Target, a polyketide cyclase from the Bacteroidota/Chlorobiota group: MNKSIKTEIIINASKEKVWNILTDFHNYPTWNPFIISIEGKLGKGEKLRNTLLSAGKKFVFKPAILSVVSYQYFDWLGRLFIPGIFDGHNSFEIDELSSYQVRLLHSEHFSGILSTYILKKIGNDTRNNFVSMNQAVKALAENKN
Starting antibody Fv, heavy chain (HC) then light chain (LC), each numbered sequentially: VH: DVQLQESGPSLVKPSQTLSLTCSVTGDDVNNVFLSWIRKFPGNRLEYMGYVYGDILEIYNPSLKSRISITRDTSKNQYYLDLNSVTTEDTATYYCANMDTGYWGQGTLVTVSA VL: DIVLTQSPATLSVTPGNSVSLSCRASQSVGSFLHWYQQKSHESPRLLIKAASTRASGIPSRFSGSGSGTDFTLSINSVETEDFGMYFCQQVGSVLPTFGGGTKLEIK

Modelled complex:
């Protein structure tokens, strides 16, 4: 089974605007249909508390940020349980195509001994949630309001 | 901190269903990696099954036709049902949080006529 | 099922001395092995998680080592409060399993 979800979207906005939307964790509840809150700070080693909404249900996980490259990339490693049971490496990459257009790559690789069992239950919903979040970022970034 | 406490009958007759409750305080039951584990006379431990929200529901194959683990989110409780018990099901039953390694106090259940 | 074999079954020690308890797995569990202590009339208490990480509040005289199939719990300078049962548990497979235990008793 493929243990990766890879999505991308073209956004007609500057990399700075897309970056600011993605990294303004305090505002996630106002726009993000999937990650409805993030508590914590952007920084290598910082621990976050993320609340997800999927299929009408809330889930909490507590990832650690692995790296931050301003206006280009950040990622985190989330786990539901002790390490090695169900781990998710989530990344956001902004590929600048021009000063007014970027490609946002939003990916996650899952690992751990229960990953096959858990992905069988939530894999399709998770992919759909990534697509919905990507569309919300695009809508917000391209809106002049 | 998450706290766990087992409750239920101490005596069950053979062929009946053993029903136990695990009361959870300190977090929502849906966020607790809940396990049922039993200890037989003679100190043998057996992992009966575990659940996490709607994502995980794993039972020991030796028990799979007799066991269910359910929950009531309004009461913040998990339940163990073990059908068709025999005297070999006599044990101390624990609920445990697999993520933290915390176990409840345990409850001794004797199966006898 | 992954079978965990603990040895010895009983270990007698004079307080102040050091001991090592063995746990062997029938197949590799990586580092996904926990150690528990259980005293009479008490619930198991997590000592070591993931082979070598002490659980919160556990004295430094307890340490764990090993990976794959061979694991060791070490207790330096055993204290009278340390006597009781010790269990290993693997969480490296879908169904966790326990070892048969080692009884640590006063010599």
């Amino acid at each position: 089974m493929n243990k990766s979800i890879k999505t991308e979207i073209i956004i007609n906005a500057s990399k700075e605007k897309v970056w600011n939307i993605l990294t303004d964790f305090h505002n996630y509840p106002t726009w993000n249909p999937f990650i409805i809150s993030i508590e914590g700070k952007l920084g290598k080693g910082e621990k976050l508390r993320n609340t997800l909404l999927s299929a009408g249900k809330k889930f909490v996980f507590k990832p650690a940020i692995l790296s931050v490259v301003s206006y280009q990339y950040f990622d985190w490693l989330g786990r539901l349980f002790i390490p090695g049971i169900f781990d998710g490496h989530n990344s956001f990459e902004i590929d600048e195509l021009s000063s007014y257009q970027v490609r946002l790559l939003h990916s996650e690789h899952f690992s751990g001994i229960l990953s096959t069992y858990i992905l069988k239950k939530i894999g399709n919903d998770t992919r759909n949630n990534f697509v919905s979040m990507n569309q919300a970022v695009k809508a917000l970034a391209e809106n002049k309001n | 901190d998450v706290q766990l406490q087992e409750s239920g009958p101490s005596l069950v007759k053979p062929s009946q269903t053993l029903s136990l409750t695990c009361s959870v305080t300190g977090d929502d039951v849906n966020n607790v990696f809940l396990s049922w584990i039993r200890k037989f006379p003679g100190n043998r431990l057996e992992y009966m099954g575990y659940v996490y929200g709607d994502i995980l529901e794993i039972y020991n194959p030796s028990l799979k036709s007799r066991i269910s683990i359910t929950r009531d989110t309004s009461k913040n409780q998990y339940y163990l049902d073990l059908n068709s018990v025999t005297t070999e099901d006599t044990a101390t039953y624990y609920c445990a949080n697999m993520d933290t390694g915390y176990w409840g106090q345990g409850t001794l259940v004797t199966v006898s006529a | 099922d992954i079978v965990l074999t603990q040895s010895p079954a009983t270990l007698s020690v004079t307080p102040g001395n050091s001991v090592s308890l063995s746990c062997r797995a029938s197949q590799s569990v990586g580092s996904f092995l926990h150690w528990y202590q259980q005293k009479s009339h008490e619930s198991p208490r997590l000592l070591i998680k993931a082979a070598s990480t002490r659980a919160s509040g556990i004295p430094s005289r307890f340490s764990g080592s090993g990976s794959g199939t061979d694991f060791t719990l070490s207790i330096n300078s055993v204290e009278t409060e340390d006597f009781g049962m010790y269990f290993c548990q693997q969480v490296g497979s879908v169904l966790p399993t326990f070892g048969g235990g080692t009884k640590l008793e006063i010599k």

The structures and the changes in binding described here were all computed; none was measured.

### Design 1: LC F32W/V94W

This design put tryptophan at two light-chain positions, Phe32 in CDR-L1 and Val94 in CDR-L3. Note re F32W/V94W: the pair was predicted to weaken affinity for the target, so the starting antibody remained the running best. LC Phe32 had sat against target Pro83 and Gly84, and LC Val94 against target Leu114 and Tyr117. Neither tryptophan could be placed reliably in the model. The added bulk may have been hard to accommodate, but the two edits were not separated.

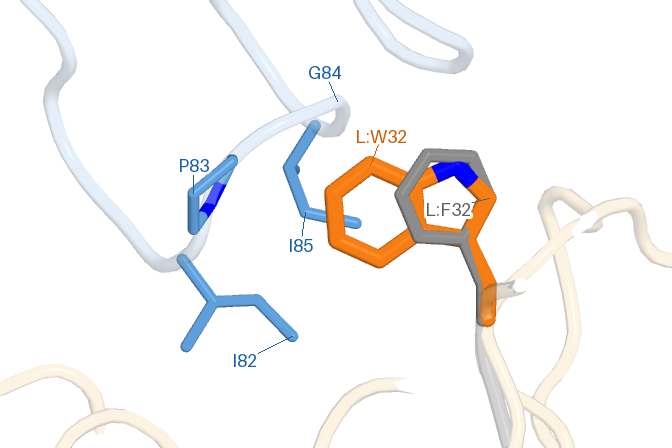
LC F32W near target Ile82, Pro83, Gly84 and Ile85, with the old side chain gray, the new one orange and the target blue, the variant laid onto the earlier design's pose. Only one of the repeated predictions is pictured each time, with dashes for its possible hydrogen bonds; the description keeps to bonds found in a majority of the models.

### Design 2: HC D99V

The single edit replaced the acidic HC Asp99, in CDR-H3, with valine. When D99V was introduced, the complex with the target was predicted to be no different, and the edit was not carried forward. HC Asp99 had touched target Phe81 and made a side-chain hydrogen bond to the backbone of target Ile82. HC Val99 kept the Phe81 contact but could not make that bond, and HC Asp54 lost its contact with target Lys57. Nonpolar contact probably made up for the lost polar one.

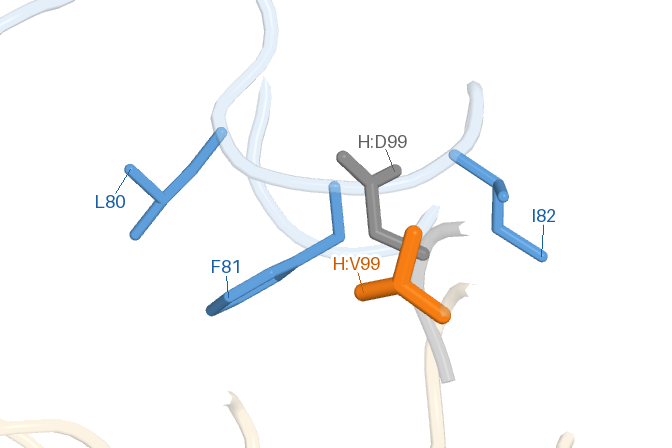
HC D99V beside target Leu80, Phe81 and Ile82.

### Design 3: HC F33Y/Y50D, LC F32Y

Three edits came together: HC Phe33 in CDR-H1 and LC Phe32 in CDR-L1 both became tyrosine, and HC Tyr50 in CDR-H2 became aspartate. The consequence for complex formation with the target was a predicted loss, and the running best stood. Before the edits, HC Phe33 met target Phe81, HC Tyr50 met target Leu114, and LC Phe32 met target Pro83 and Gly84. The model gave no dependable position for any of the three replacements. All of them added polarity or charge near largely nonpolar residues, which may have counted against the set, though no single edit can be blamed.

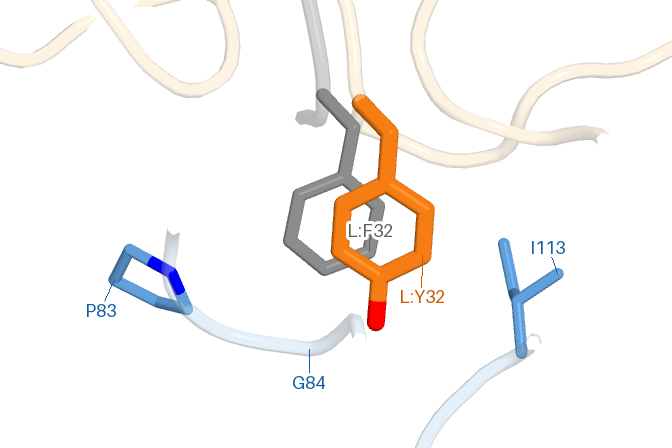
LC F32Y beside target Pro83, Gly84 and Ile113.

### Design 4: HC D99S

HC Asp99 was edited again, this time to serine, which is small and uncharged. By the model's reckoning, the D99S variant was a weaker binder than the running best, which still had aspartate here. The contact with target Phe81 and the hydrogen bond to the backbone of target Ile82 were both present before the edit; afterwards the serine had no trustworthy placement. Serine offers less nonpolar surface than valine and no charge, so it may have replaced neither part of what aspartate did.

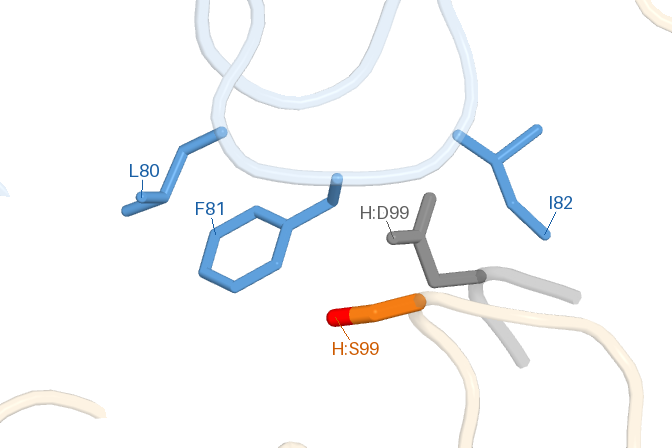
HC D99S beside target Leu80, Phe81 and Ile82.

### Design 5: HC L56I/D99Y

Two heavy-chain edits were combined: Leu56 to isoleucine in CDR-H2 and Asp99 to tyrosine in CDR-H3. Think of L56I/D99Y as a large predicted upgrade to binding; both edits were carried forward in a new running best. HC Ile56 kept target Phe81 and Ile118 but gave up Leu114. HC Tyr99 no longer made the aspartate's hydrogen bond, yet it lay against target Phe81, Ile82 and Ile85. The large aromatic side chain probably suited this nonpolar group, although this design alone could not divide the credit.

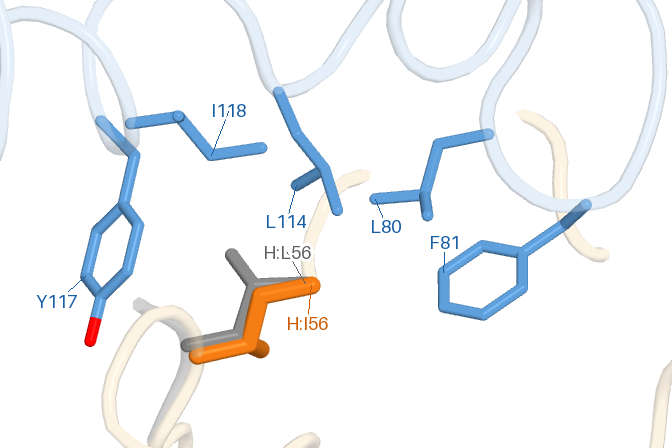
HC L56I beside target Leu80, Phe81, Leu114, Tyr117 and Ile118.

### Design 6: HC D54L, LC G92S/S93I

HC Asp54 in CDR-H2 became leucine, while in CDR-L3 LC Gly92 became serine and LC Ser93 became isoleucine. Note re D54L/G92S/S93I: the set was predicted to weaken affinity for the target by a wide margin, and the running best was kept. HC Asp54 had formed a salt bridge with target Lys57, whereas LC Gly92 and Ser93 had only grazed target Ile113. None of the new side chains was confidently placed. Leucine has no charge with which to pair with the lysine, a likely part of the loss, but the light-chain edits may have contributed.

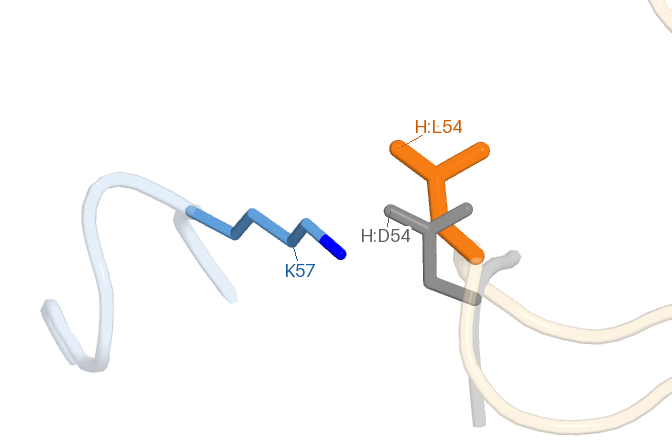
HC D54L beside target Lys57.

### Design 7: HC Y99D

This edit returned HC position 99 from tyrosine to the original aspartate, leaving HC Ile56 in place. When Y99D was introduced, the complex with the target was predicted to be weaker, so HC Tyr99 stayed. The aspartate regained its hydrogen bond to the backbone of target Ile82 and still touched Phe81, but the contact with Ile85 disappeared. The comparison isolated position 99: with HC Ile56 present, tyrosine was favored over aspartate, probably because it covered more nonpolar surface.

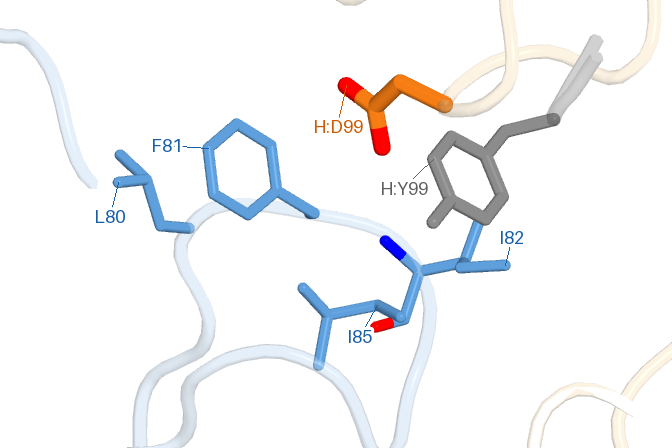
HC Y99D beside target Leu80, Phe81, Ile82 and Ile85.

### Design 8: HC Y99W, LC V94A

HC Tyr99 was exchanged for the larger aromatic tryptophan, and LC Val94 was trimmed to alanine. The consequence for complex formation with the target was a large predicted loss, and neither edit was carried forward. HC Trp99 met the same three residues as the tyrosine: target Phe81, Ile82 and Ile85. LC Val94 had rested on target Leu114, while the smaller alanine made only marginal contact with it. That lost surface may have contributed, but the contacts do not account for so large a drop, and the edits were not tested apart.

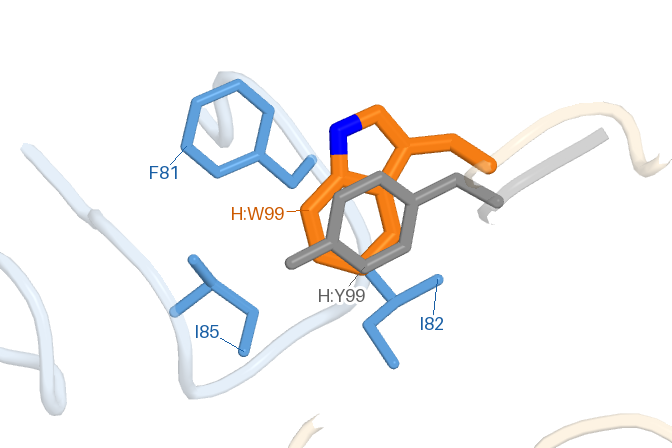
HC Y99W beside target Phe81, Ile82 and Ile85.

### Design 9: HC E57D/I58L

Two neighboring CDR-H2 residues were edited, Glu57 to aspartate and Ile58 to leucine. By the model's reckoning, the E57D/I58L variant was a weaker binder than the running best, which was retained. HC Glu57 had made a hydrogen bond to target Tyr117 through its own backbone. HC Asp57 kept that bond and added another hydrogen bond to Tyr117 and a salt bridge with target Lys121. HC Leu58 still touched Tyr117, as the isoleucine had. The listed contacts improved while the predicted binding fell, so they do not explain the result.

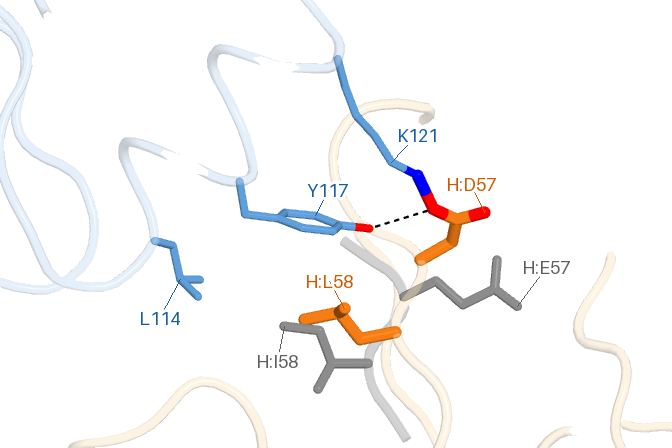
HC E57D and I58L beside target Leu114, Tyr117 and Lys121.

### Design 10: HC F33M/I58M, LC S93N

HC Phe33 and HC Ile58 both became methionine, and LC Ser93 became asparagine. Think of F33M/I58M/S93N as a large predicted downgrade to binding; the running best did not change. The original residues had met target Phe81, Tyr117 and, only at the margin, Ile113, respectively. The model settled on no clear position for any replacement. Methionine is flexible and may have held these contacts less firmly, but the three edits cannot be told apart.

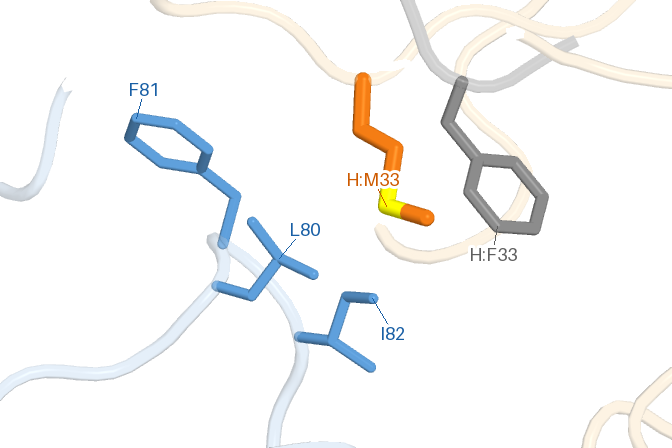
HC F33M beside target Leu80, Phe81 and Ile82.

### Design 11: HC F33V/G53L/D54W

Three heavy-chain edits were made at once: Phe33 to valine in CDR-H1, and Gly53 to leucine and Asp54 to tryptophan in CDR-H2. Note re F33V/G53L/D54W: the set was predicted to improve affinity for the target, and it became the new running best. HC Val33 kept the contact with target Phe81. HC Gly53 had made no steady contact, whereas HC Leu53 reached target Phe59. HC Trp54 gave up the salt bridge with target Lys57 but lay against Lys57, Lys58 and Phe59. The extra nonpolar contact around Phe59 probably helped, with the credit shared among the edits.

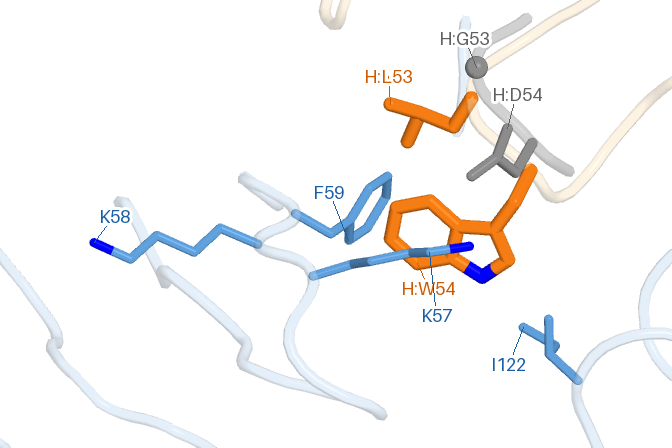
HC D54W and G53L beside target Lys57, Lys58, Phe59 and Ile122.

### Design 12: LC S93T

LC Ser93, in CDR-L3, became threonine, which keeps the hydroxyl and adds a methyl group. When S93T was introduced, the complex with the target was predicted to be no different, and serine was retained. Both residues made only slight contact with target Ile113. So small a change at the edge of the interface would be expected to matter little.

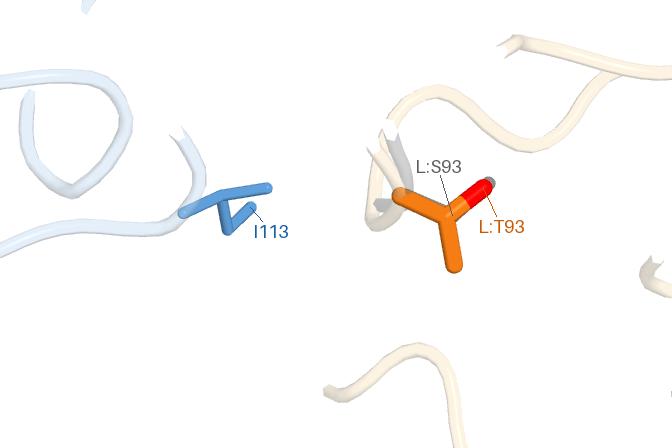
LC S93T beside target Ile113.

### Design 13: LC V91I

LC Val91, also in CDR-L3, became isoleucine, a slightly larger nonpolar residue. The consequence for complex formation with the target was a predicted gain, and V91I was carried forward into a new running best. The valine had lightly touched target Ile85 and Ile113; the isoleucine did the same and also reached Ile82. A little more nonpolar surface probably suited these isoleucines, and here the edit stood alone.

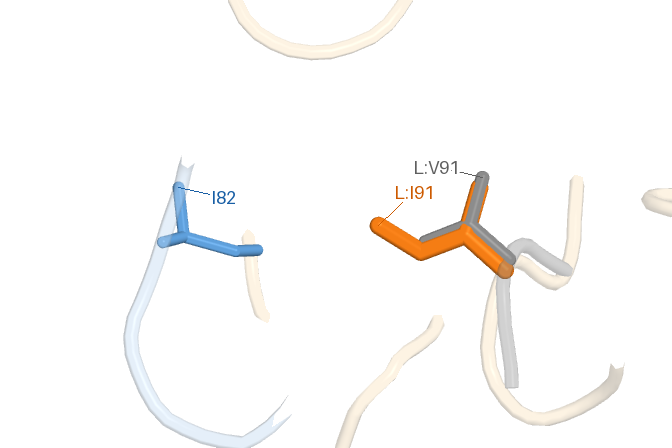
LC V91I beside target Ile82.

### Design 14: HC I55Y, LC I91P/S93Q

HC Ile55 in CDR-H2 became tyrosine, LC Ile91 became proline, and LC Ser93 became glutamine. By the model's reckoning, the I55Y/I91P/S93Q variant was a far weaker binder than the running best, which was kept. HC Ile55 had lain against target Phe59 and Ile118, while LC Ile91 and Ser93 had made light contacts with target Ile82, Ile85 and Ile113. No replacement had a reliable modelled position. Tyrosine is larger and more polar than isoleucine, which may not have suited the site, but the share of each edit is unknown.

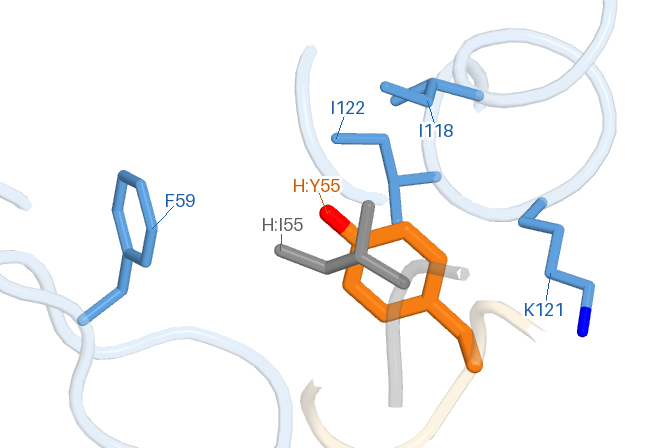
HC I55Y near target Phe59, Ile118, Lys121 and Ile122, the variant laid onto the earlier design's pose.

### Design 15: HC L53F/I56L, LC V94I

HC Leu53 became phenylalanine, HC Ile56 went back to leucine, and LC Val94 became isoleucine. Think of L53F/I56L/V94I as a large predicted downgrade to binding; none of the edits was adopted. HC Phe53 still met target Phe59. HC Leu56 kept target Phe81 and Ile118 and added Leu114 and Tyr117, and LC Ile94 added Tyr117 to Leu114. HC Trp54, however, lost its contact with target Lys58. Overall the contacts had grown, so they do not explain the fall.

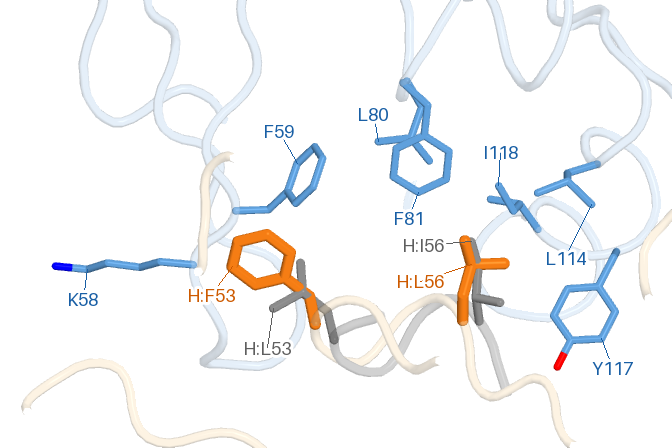
HC I56L and L53F beside target Lys58, Phe59, Leu80, Phe81, Leu114, Tyr117 and Ile118.

### Design 16: HC Y50F/Y99M

HC Tyr50 lost its hydroxyl by becoming phenylalanine, and HC Tyr99 became methionine. Note re Y50F/Y99M: the pair was predicted to weaken affinity for the target greatly, leaving the running best in place. HC Tyr50 had only brushed target Leu114, and HC Phe50 held no steady contact. HC Met99 kept target Phe81 and Ile82 but lost Ile85. HC Trp54 exchanged Lys58 for Ile122. Losing the aromatic ring at position 99 may have mattered, though the edits were not separated.

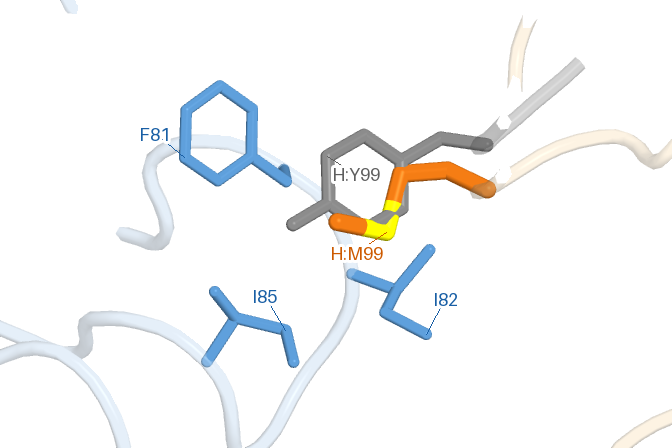
HC Y99M beside target Phe81, Ile82 and Ile85.

### Design 17: HC Y99K, LC G92A

HC Tyr99 became the positively charged lysine, and LC Gly92 became alanine. When Y99K/G92A was introduced, the complex with the target was predicted to be much weaker, and the running best was unchanged. HC Lys99 held only target Phe81, losing Ile82 and Ile85. LC Ala92 touched Ile113 as slightly as the glycine had. Elsewhere, HC Tyr52 and Ile55 lost target Phe59, and HC Trp54 lost Lys58. A charged side chain was probably a poor match for the nonpolar residues around position 99.

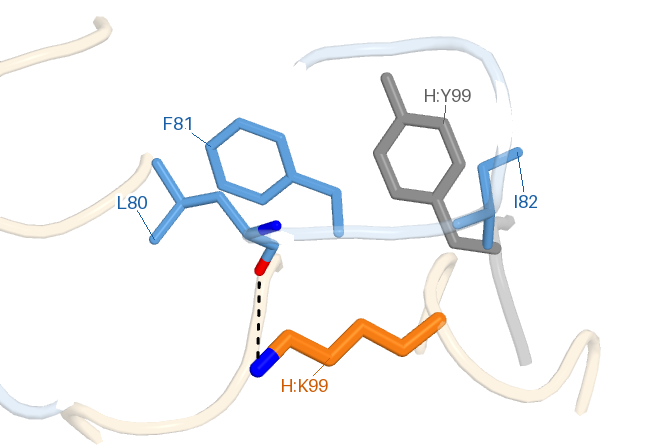
HC Y99K beside target Leu80, Phe81 and Ile82, the old binder laid onto the new pose.

### The best design

The overall best was the antibody from Design 13, predicted to bind far better than the start. It carried HC F33V/G53L/D54W/L56I/D99Y and LC V91I.

Best design, heavy chain then light chain: VH: DVQLQESGPSLVKPSQTLSLTCSVTGDDVNNVVLSWIRKFPGNRLEYMGYVYLWIIEIYNPSLKSRISITRDTSKNQYYLDLNSVTTEDTATYYCANMYTGYWGQGTLVTVSA VL: DIVLTQSPATLSVTPGNSVSLSCRASQSVGSFLHWYQQKSHESPRLLIKAASTRASGIPSRFSGSGSGTDFTLSINSVETEDFGMYFCQQIGSVLPTFGGGTKLEIK

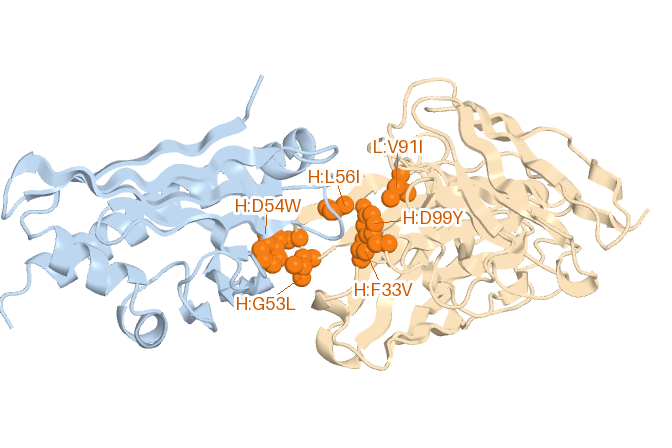
The whole final complex, target pale blue and binder pale orange, with the side chains that differ from the start as orange spheres.

### What this target wants from a binder

The predictions favor a mostly nonpolar heavy-chain surface against target Phe59, Phe81, Ile82, Ile85 and Ile118. The clearest lesson concerns HC position 99, where tyrosine was favored over aspartate in a direct comparison. Valine merely equaled aspartate in the starting antibody, and serine fell below it. Tryptophan, methionine and lysine all appeared in much weaker designs, but each had a companion edit.

In CDR-H2, leucine at 53 and tryptophan at 54 were favored as a set with HC Val33, covering target Phe59 and its neighboring lysines. HC Ile55 and Ile58 are best left as they are: every design that changed them lost, though always in company. Isoleucine at 56 belonged to the best design, but its own contribution was never isolated.

On the light chain, isoleucine at 91 was favored on its own merits. LC Phe32 and Val94 touched the target, and no design that altered them gained. LC Ser93 tolerated threonine, while its other replacements came only in losing combinations.

The predictions advise against placing charge at HC 99 and against judging an edit by its contacts alone, since several designs kept or gained contacts and still ranked lower.